The binder covers a patch of β-strands and flanking loops on a bacterial protein containing a copper/zinc superoxide dismutase domain. The strands expose aromatic and aliphatic side chains, ringed by charged and polar ones. The 92-residue minibinder lays two helices across this patch and reaches its edge with a β-hairpin.

Target sequence: MYQFTPRLTFVRILDKNCPAAMAWVTGKGAYSELSGLVKFYRTPYEGVLVEAEIFGLPNISTQDSSDFYAMHIHQNGDCSGSFEKTGGHFNPSNTVHPEHAGDMVPLLGNQGYAWTAFYDKRFTIEDIIGKSVIIHSRRDDFTTQPAGDPGEKIGCGVIRREE

Starting binder sequence: MSEEDKETYTYEEALQIIANFLNSEELTEQAYRRARRALKVVQAYMKAKGLKTLRVEIDAKSAYEGNKMRRYLLEVEMWEDGDVQASQRRIR

Computed backbone of the complex, before any changes:
């Protein structure tokens, strides 16, 4: 009998399971086309499977363009205003960027569309309920404190329990 | 009607569009746009009624359960700047 790697389990989760939590991330003003779902799935392992599908990233208007956009979990689930009330990156272990639990895999936008999924052990579903997912206007450089020099906050959604 | 075409929804239609959007695996780019327009309709309704929170029980097909009809609590919260966020959960 052959053992499968986690890959097949992750594929089945994305295809068949209800996410345990989800954020509907939207932009405002100049970024009003930005809209996406960031879904958080329980796994039979210790960590969470994250899936992000985003439309309307800034490079939608740039022909033949690809670019990276930073994505982070922020401490506060308040998307009012220009997202200034979301606070800093979710950081329960009091570390520095890019080691915050909220320092997520960036989006690769291809003419405004991004899809990515990744496995993450740094938080549980319960840890992140009520926090926010923030999309930024620039890439995460993974070195500049406190946030990776990611530019403006251009999309925000509050993480809510689905189950 | 052509100026609005089918991009203008009643309040009840908008609620259903949002619920279906949040429960579907087979989303198109048009579905994302439609859901955003629907959310604006709900926002306008909430502003007109002076509501900060809207909670509605609604039936929708669950893509996660073979498109069976399920009942959800759809919640829309309004921030102090008038923007809204929608979420839902299945009712047991």
């Amino acid at each position: 009998m052959y053992q499968f790697t986690p890959r097949l389990t992750f594929v089945r989760i994305l295809d068949k399971n209800c996410p345990a939590a989800m954020a509907w991330v939207t932009g405002k003003g100049a970024y009003s086309e930005l809209s996406g779902l960031v879904k958080f799935y329980r796994t039979p392992y210790e960590g969470v499977l994250v899936e992000a599908e985003i439309f309307g990233l800034p490079n939608i208007s740039t022909q033949d363009s690809s670019d990276f956009y930073a994505m982070h979990i922020h401490q506060n689930g308040d998307c009012s205003g220009s997202f200034e009330k979301t606070g800093g990156h979710f950081n329960p272990s009091n570390t520095v960027h890019p080691e915050h639990a909220g320092d997520m895999v960036p989006l690769l936008g291809n003419q405004g569309y991004a899809w990515t999924a990744f496995y993450d052990k740094r938080f549980t579903i319960e840890d992140i309920i009520g926090k926010s997912v923030i999309i930024h206007s620039r890439r995460d450089d993974f070195t500049t404190q406190p946030a990776g020099d990611p530019g403006e906050k251009i999309g925000c959604g509050v993480i809510r329990r689905e189950e | 009607m052509s100026e609005e075409d089918k991009e203008t929804y009643t309040y009840e239609e908008a609620l259903q569009i949002i619920a279906n959007f949040l429960n579907s695996e087979e989303l198109t780019e048009q579905a994302y746009r439609r859901a955003r327009r629907a959310l604006k309709v709900v926002q306008a309704y909430m502003k007109a009624k002076g509501l900060k929170t809207l909670r509605v029980e609604i039936d929708a097909k669950s893509a996660y359960e073979g498109n069976k009809m399920r009942r959800y609590l759809l919640e829309v919260e309004m921030w102090e700047d008038g923007d809204v966020q929608a979420s839902q959960r299945r009712i047991r």

All structures and binding effects described here come from computational prediction, and none was measured in a laboratory. Each round makes substitutions in the running best, initially the starting binder, and is compared with it.

## Round 1: position 24

S24N is predicted to be neutral. The binder's loop residue Ser24 only grazes the target's Lys39, whereas the longer asparagine forms a hydrogen bond with it. That bond apparently adds little, perhaps because water serves both groups equally well. The starting design remains the running best.

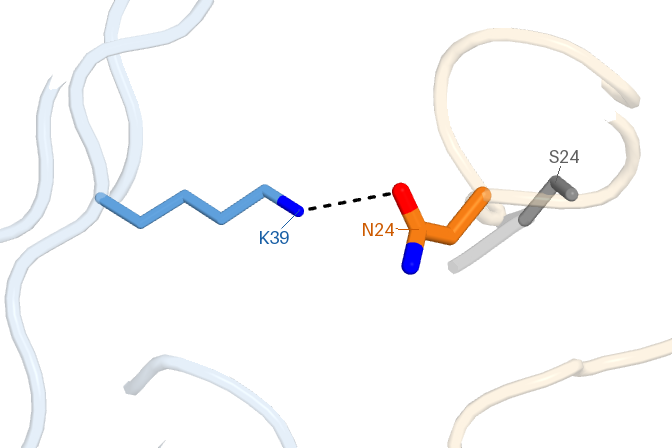
S24N beside the target's Lys39, with the old side chain in gray, the new one in orange and target residues in blue. In every panel, a dashed line is a polar contact in that particular model; only those that persist from model to model count as bonds in the text.

## Round 2: position 21

With F21N, the binder is predicted to bind far more weakly. Phe21, in its first helix, rests against the target's Trp24 and Leu37, and with asparagine there is no longer a reliable model of the complex. A small polar amide is probably a poor replacement for a ring covering these hydrophobic side chains. Phe21 stays.

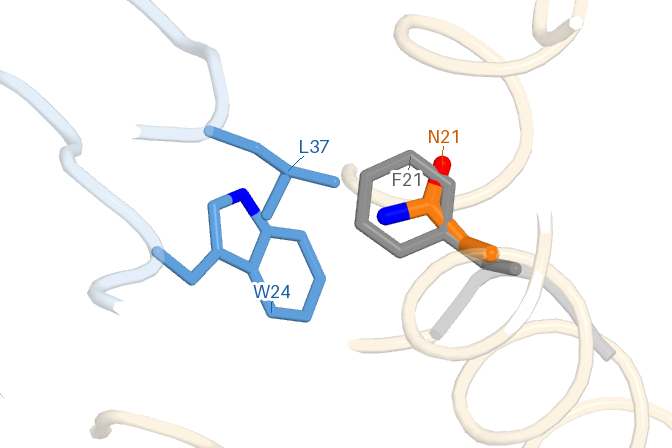
F21N with the target's Trp24 and Leu37.

## Round 3: positions 79 and 83

W79L/D83Q is computed to be strongly unfavorable and is dropped. Trp79, on the binder's second strand, spreads over the target's Asp78, Cys79, Ser80 and Val158, while leucine reaches only Cys79 and Ser80. On the third strand, glutamine at 83 still touches the target's Lys28 but cannot keep the aspartate's salt bridge. The binder's Gln85 also loses its hydrogen bond to the backbone of the target's Val158, touching Cys79 instead. The hairpin seems to loosen its hold, though either substitution could be responsible.

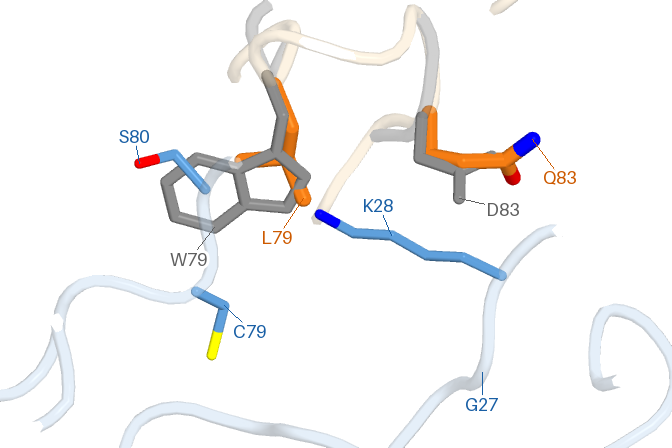
W79L/D83Q near the target's Lys28, Cys79 and Ser80, with the old binder laid onto the new pose.

## Round 4: position 88

Q88I is predicted to be beneficial, and the variant becomes the running best. At this third-strand position, both side chains merely brush the target's Arg161 and Glu162. The differences lie elsewhere: the binder's Leu22 gains contact with the target's Trp24 and its Ser24 hydrogen-bonds to the target's Lys39, while its Trp79 loses the target's Cys79. The effect may be indirect, since the local contacts do not explain it.

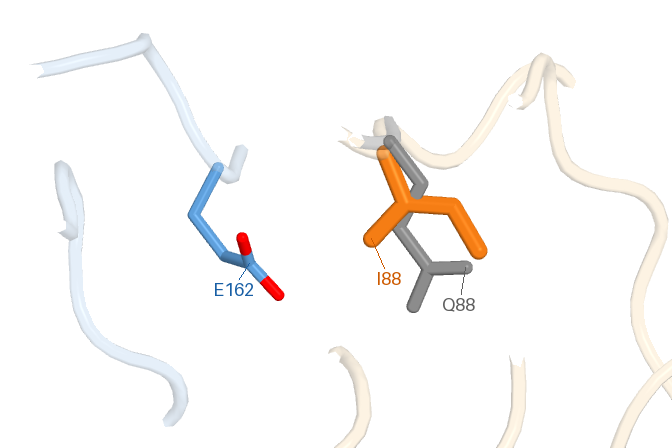
Q88I beside the target's Glu162.

## Round 5: positions 32 and 59

The Y32V/D59E variant is predicted to bind more tightly and takes over as the running best. Tyr32, in the binder's second helix, lies across the target's Ser35, Gly36, Leu37, Glu53 and Phe55, with a hydrogen bond to Glu53. Valine keeps only Ser35 and Phe55. Meanwhile the binder's Leu27 gains contact with that same Phe55, its Ser24 now bonds to the target's Lys39 through the backbone, and its Glu25 comes near the target's like-charged Asp15.

The smaller side chain may let the neighboring loop settle against the target. Binder position 59, on the first strand, has no lasting target contact as either acid, but the two substitutions are not tested separately.

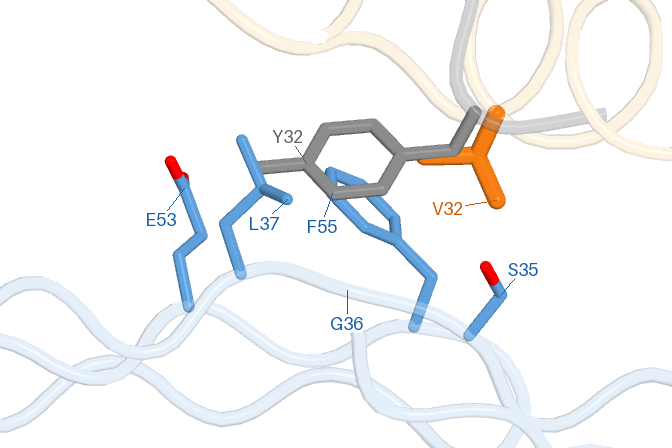
Y32V with the target's Ser35, Leu37, Glu53 and Phe55.

## Round 6: positions 27 and 86

L27V/A86M is predicted to be severely damaging and is not kept. In the running best, the binder's loop residue Leu27 sits on the target's Leu37, Glu53 and Phe55, and its third-strand Ala86 lies against the target's Trp24. The variant has no dependable docked structure. Valine may be too short for the first site, methionine too bulky for the second, or both.

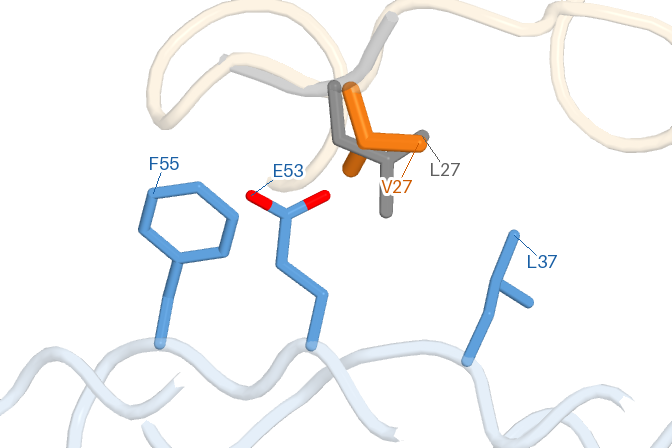
L27V with the target's Leu37, Glu53 and Phe55.

## Round 7: positions 27 and 64

L27R/Y64R is expected to hurt binding, so the running best stands. The binder's Arg27 forms salt bridges with the target's Glu51 and Glu53 and still touches Leu37, but gives up Phe55. In another binder loop, Tyr64 lies along the target's Asn17, Cys18 and Pro19 and hydrogen-bonds to Lys39. Arginine there bonds instead to the target's Tyr41 and the backbone of Leu14 and Asn17.

Both arginines come close to the target's positive Lys39, which loses its bond to the binder's Ser24 backbone. Repulsion and lost hydrophobic packing plausibly outweigh the new polar contacts.

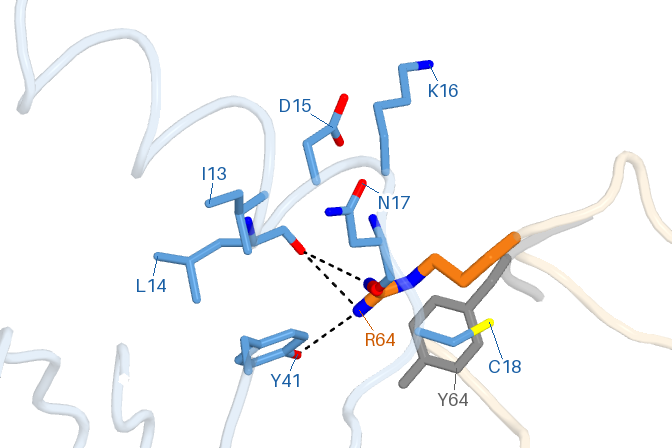
Y64R among the target's Leu14, Lys16, Asn17, Cys18 and Tyr41.

## Round 8: positions 21 and 35

F21V/A35K is predicted to be highly deleterious and is discarded. The binder's Phe21 and its second-helix Ala35 both press on the target's Trp24, and the variant cannot be placed on the target with confidence. Valine removes the aromatic ring, while lysine puts a long, charged side chain where a methyl group sat. Round 2 suggests that losing Phe21 could be enough by itself.

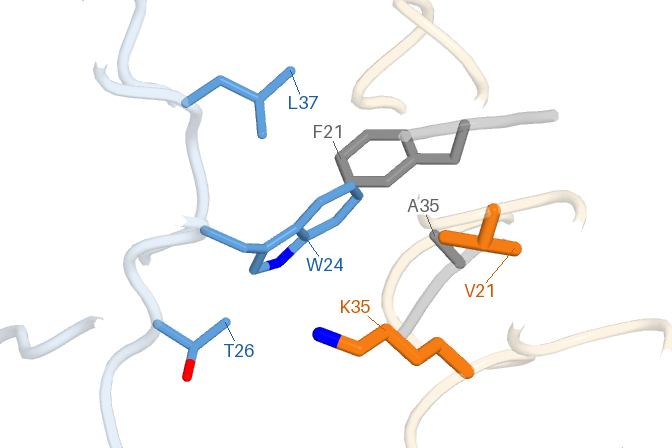
F21V/A35K around the target's Trp24, Thr26 and Leu37.

## Round 9: positions 6 and 29

For K6R/E29Q, predicted binding is essentially unchanged, and so is the running best. The binder's loop position 6 makes no steady contact with the target. In its second helix, glutamine at 29 leans on the target's Phe55 as glutamate does, suggesting that this contact does not need the charge.

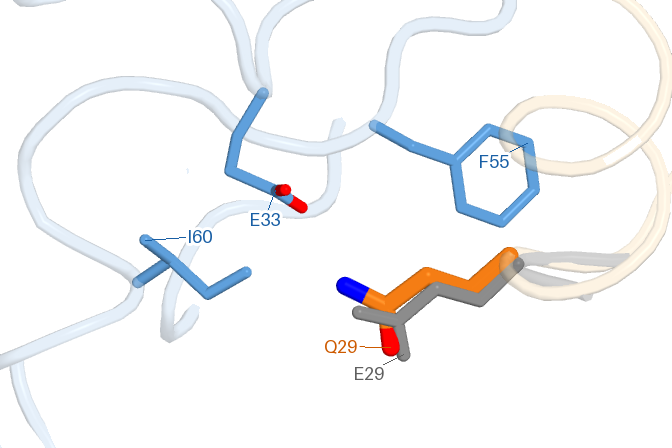
E29Q near the target's Glu33, Phe55 and Ile60.

## Round 10: positions 26 and 28

E26R/T28S is predicted to be tolerated, without displacing the running best. Both positions lie in the loop between the binder's first two helices. Position 26 has no persistent target contact with either charge, and position 28 only skims the target's Phe55 as threonine or serine.

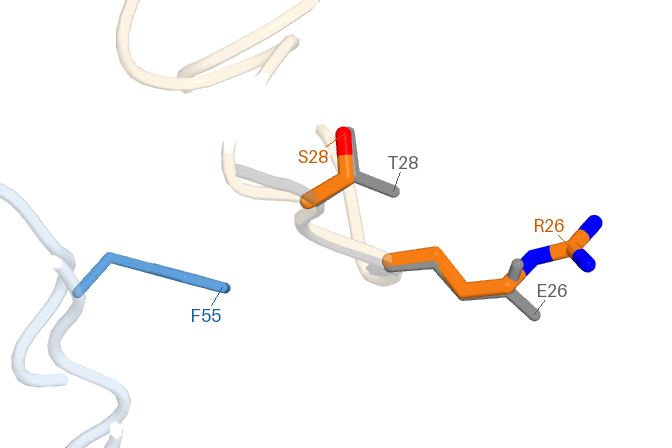
E26R/T28S near the target's Phe55.

## Round 11: positions 35 and 77

A35D/E77H is expected to hurt binding badly and is set aside. Before the change, the binder's Ala35 contacts the target's Trp24, and its second-strand Glu77 forms a salt bridge with the target's Arg160. Afterwards, no trustworthy binding pose emerges. Forcing a carboxylate against the tryptophan ring would probably be costly, but this pair cannot separate that cost from the change at 77.

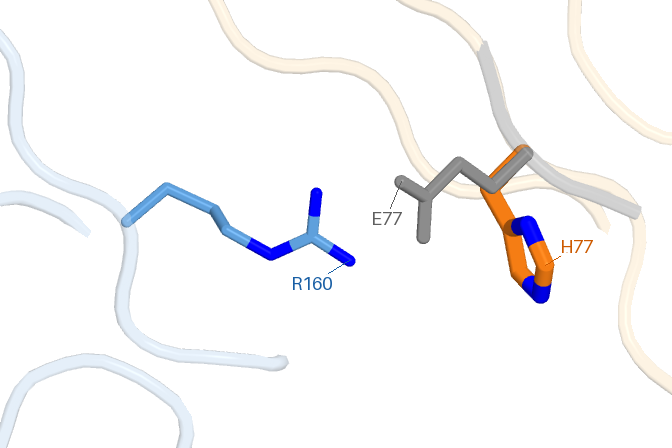
E77H beside the target's Arg160, with the variant laid onto the earlier design's pose.

## Round 12: position 28

On its own, T28S is computed to make no real difference and is not adopted. The binder's serine remains at the fringe of the target's Phe55, so the threonine methyl group appears dispensable, in agreement with round 10.

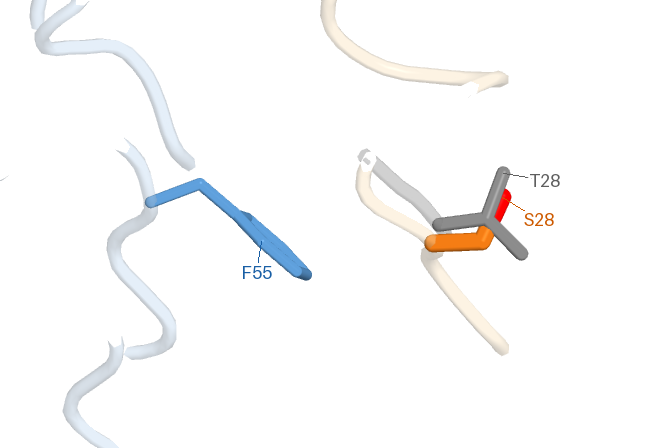
T28S beside the target's Phe55.

## Round 13: position 27

The L27S variant is predicted to bind more weakly. The binder's serine hydrogen-bonds to the target's Glu53 but gives up leucine's packing across Leu37, Glu53 and Phe55. With this substitution isolated, the likely lesson is that hydrophobic coverage is worth more here than a polar bond. Leu27 is retained.

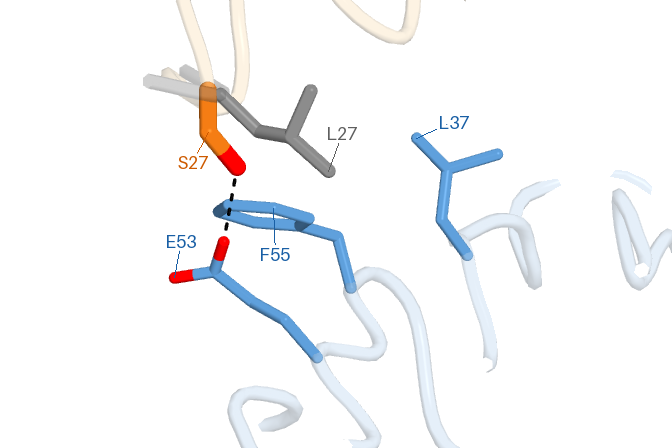
L27S with the target's Leu37, Glu53 and Phe55.

## Round 14: position 88

I88N is predicted to be neutral, leaving isoleucine in place. In the current running best, Ile88 touches the target's Glu162, whereas asparagine only grazes Arg161 and Glu162. The binder's Ser24 also loses its backbone bond to the target's Lys39. Since a polar residue does about as well, the predicted gain in round 4 is hard to attribute to hydrophobic packing.

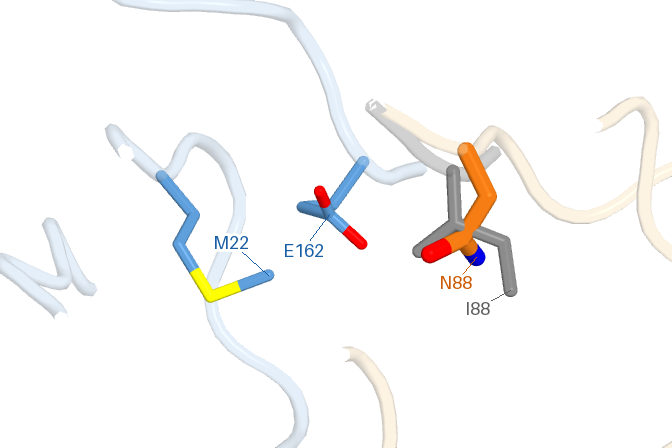
I88N with the target's Met22 and Glu162.

## Round 15: positions 28 and 79

T28L/W79S is computed to be very unfavorable and is not carried forward. The binder's Ser79 scarcely reaches the target's Ser80, where tryptophan covers Asp78, Ser80 and Val158. The whole binder shifts: its Leu28 lands on the target's Met22 and Leu37, its Glu29 pairs with the target's Lys39, and its Val32 meets the target's Trp24.

In exchange, the binder's Phe21 leaves the target's Trp24 and Leu37, and its Leu22 leaves Met22. Losing Trp79 is a feature shared with round 3, but the larger residue at 28 could also drive the shift.

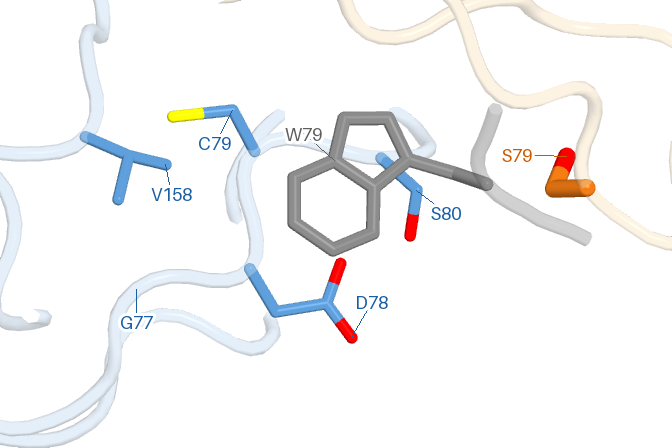
W79S with the target's Asp78, Cys79, Ser80 and Val158.

## Round 16: positions 29 and 81

E29N/D81S is expected neither to help nor to hurt, and the running best holds. The binder's Asn29 still touches the target's Phe55. In the hairpin turn, serine at 81 gives up aspartate's salt bridge to the target's Lys28 and its hydrogen bond to the Gly81 backbone. The binder's Asp83 picks up that backbone bond and its Trp79 bonds to the target's Asp78, which may compensate.

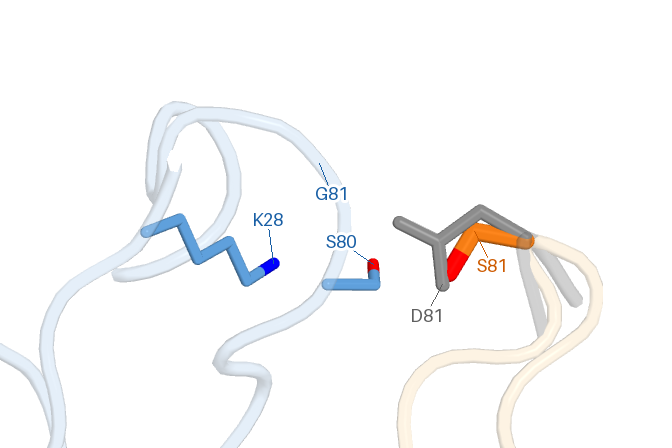
D81S near the target's Lys28, Ser80 and Gly81.

## Round 17: positions 36 and 64

R36D/Y64S is predicted to be tolerated, with no gain over the running best. Arg36, in the binder's second helix, lies against the target's Trp24, Thr26 and Ser35 and bonds to the backbone of Gly27, Ser32 and Leu34. Aspartate makes just a hydrogen bond to Ser35. The binder's Ser64 retains only the target's Asn17, and its Arg33 trades a salt bridge with the target's Glu33 for packing and a backbone bond. The contacts do not explain why so much can be lost at so little predicted cost.

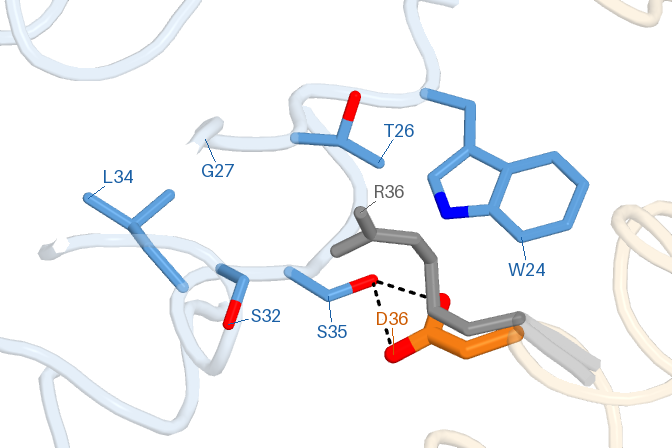
R36D among the target's Trp24, Thr26, Gly27, Ser32, Leu34 and Ser35.

## Round 18: positions 64 and 77

The predicted effect of Y64S/E77I is neutral, and the pair is not adopted. The binder's Ser64 touches the target's Asn17 and Cys18 but loses Pro19 and Lys39. Its Ile77 cannot form the salt bridge to the target's Arg160, while its Arg89 gains contact with the target's Arg161. That bridge therefore seems dispensable, making A35D the likelier cause of the outcome in round 11.

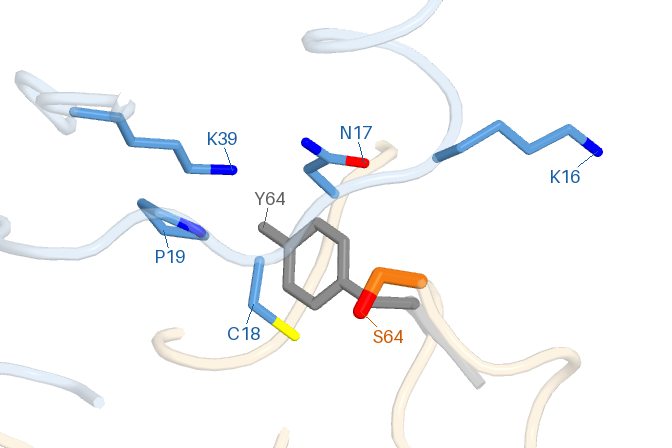
Y64S with the target's Asn17, Cys18, Pro19 and Lys39.

## What the target wants

The best design overall is the one from round 5, carrying Y32V/D59E/Q88I. It is predicted to bind far more tightly than the starting binder, with a confidently modelled interface.

Final binder sequence: MSEEDKETYTYEEALQIIANFLNSEELTEQAVRRARRALKVVQAYMKAKGLKTLRVEIEAKSAYEGNKMRRYLLEVEMWEDGDVQASIRRIR

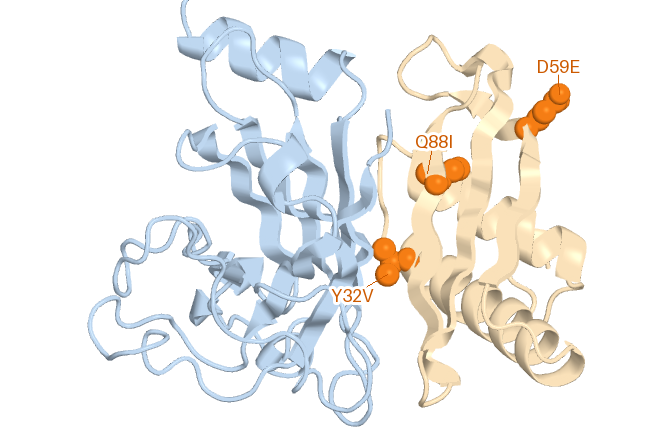
The final complex, with the target in pale blue, the binder in pale orange and side chains that differ from the start as orange spheres.

The predictions favor hydrophobic coverage of the target's Trp24, Leu37 and Phe55. On the binder, the clearest preferences are for a large aromatic residue at 21 and leucine at 27, each supported by a single substitution. Paired substitutions also point to tryptophan at 79, covering the target's Asp78, Ser80 and Val158, and to small alanines at 35 and possibly 86, against its Trp24. Valine at binder position 32 is favored over tyrosine, at least alongside Glu59. Isoleucine or asparagine serves at 88.

The surrounding polar contacts look more negotiable, as binder positions 24, 26, 29, 36, 64, 77 and 81 each accept a substitution with little predicted effect. The predictions argue against shrinking the binder's Phe21, Leu27 or Trp79, against a charge at its position 35, and probably against crowding positive charges around the target's Lys39. New hydrogen bonds and salt bridges do not appear to repay lost hydrophobic packing on this surface.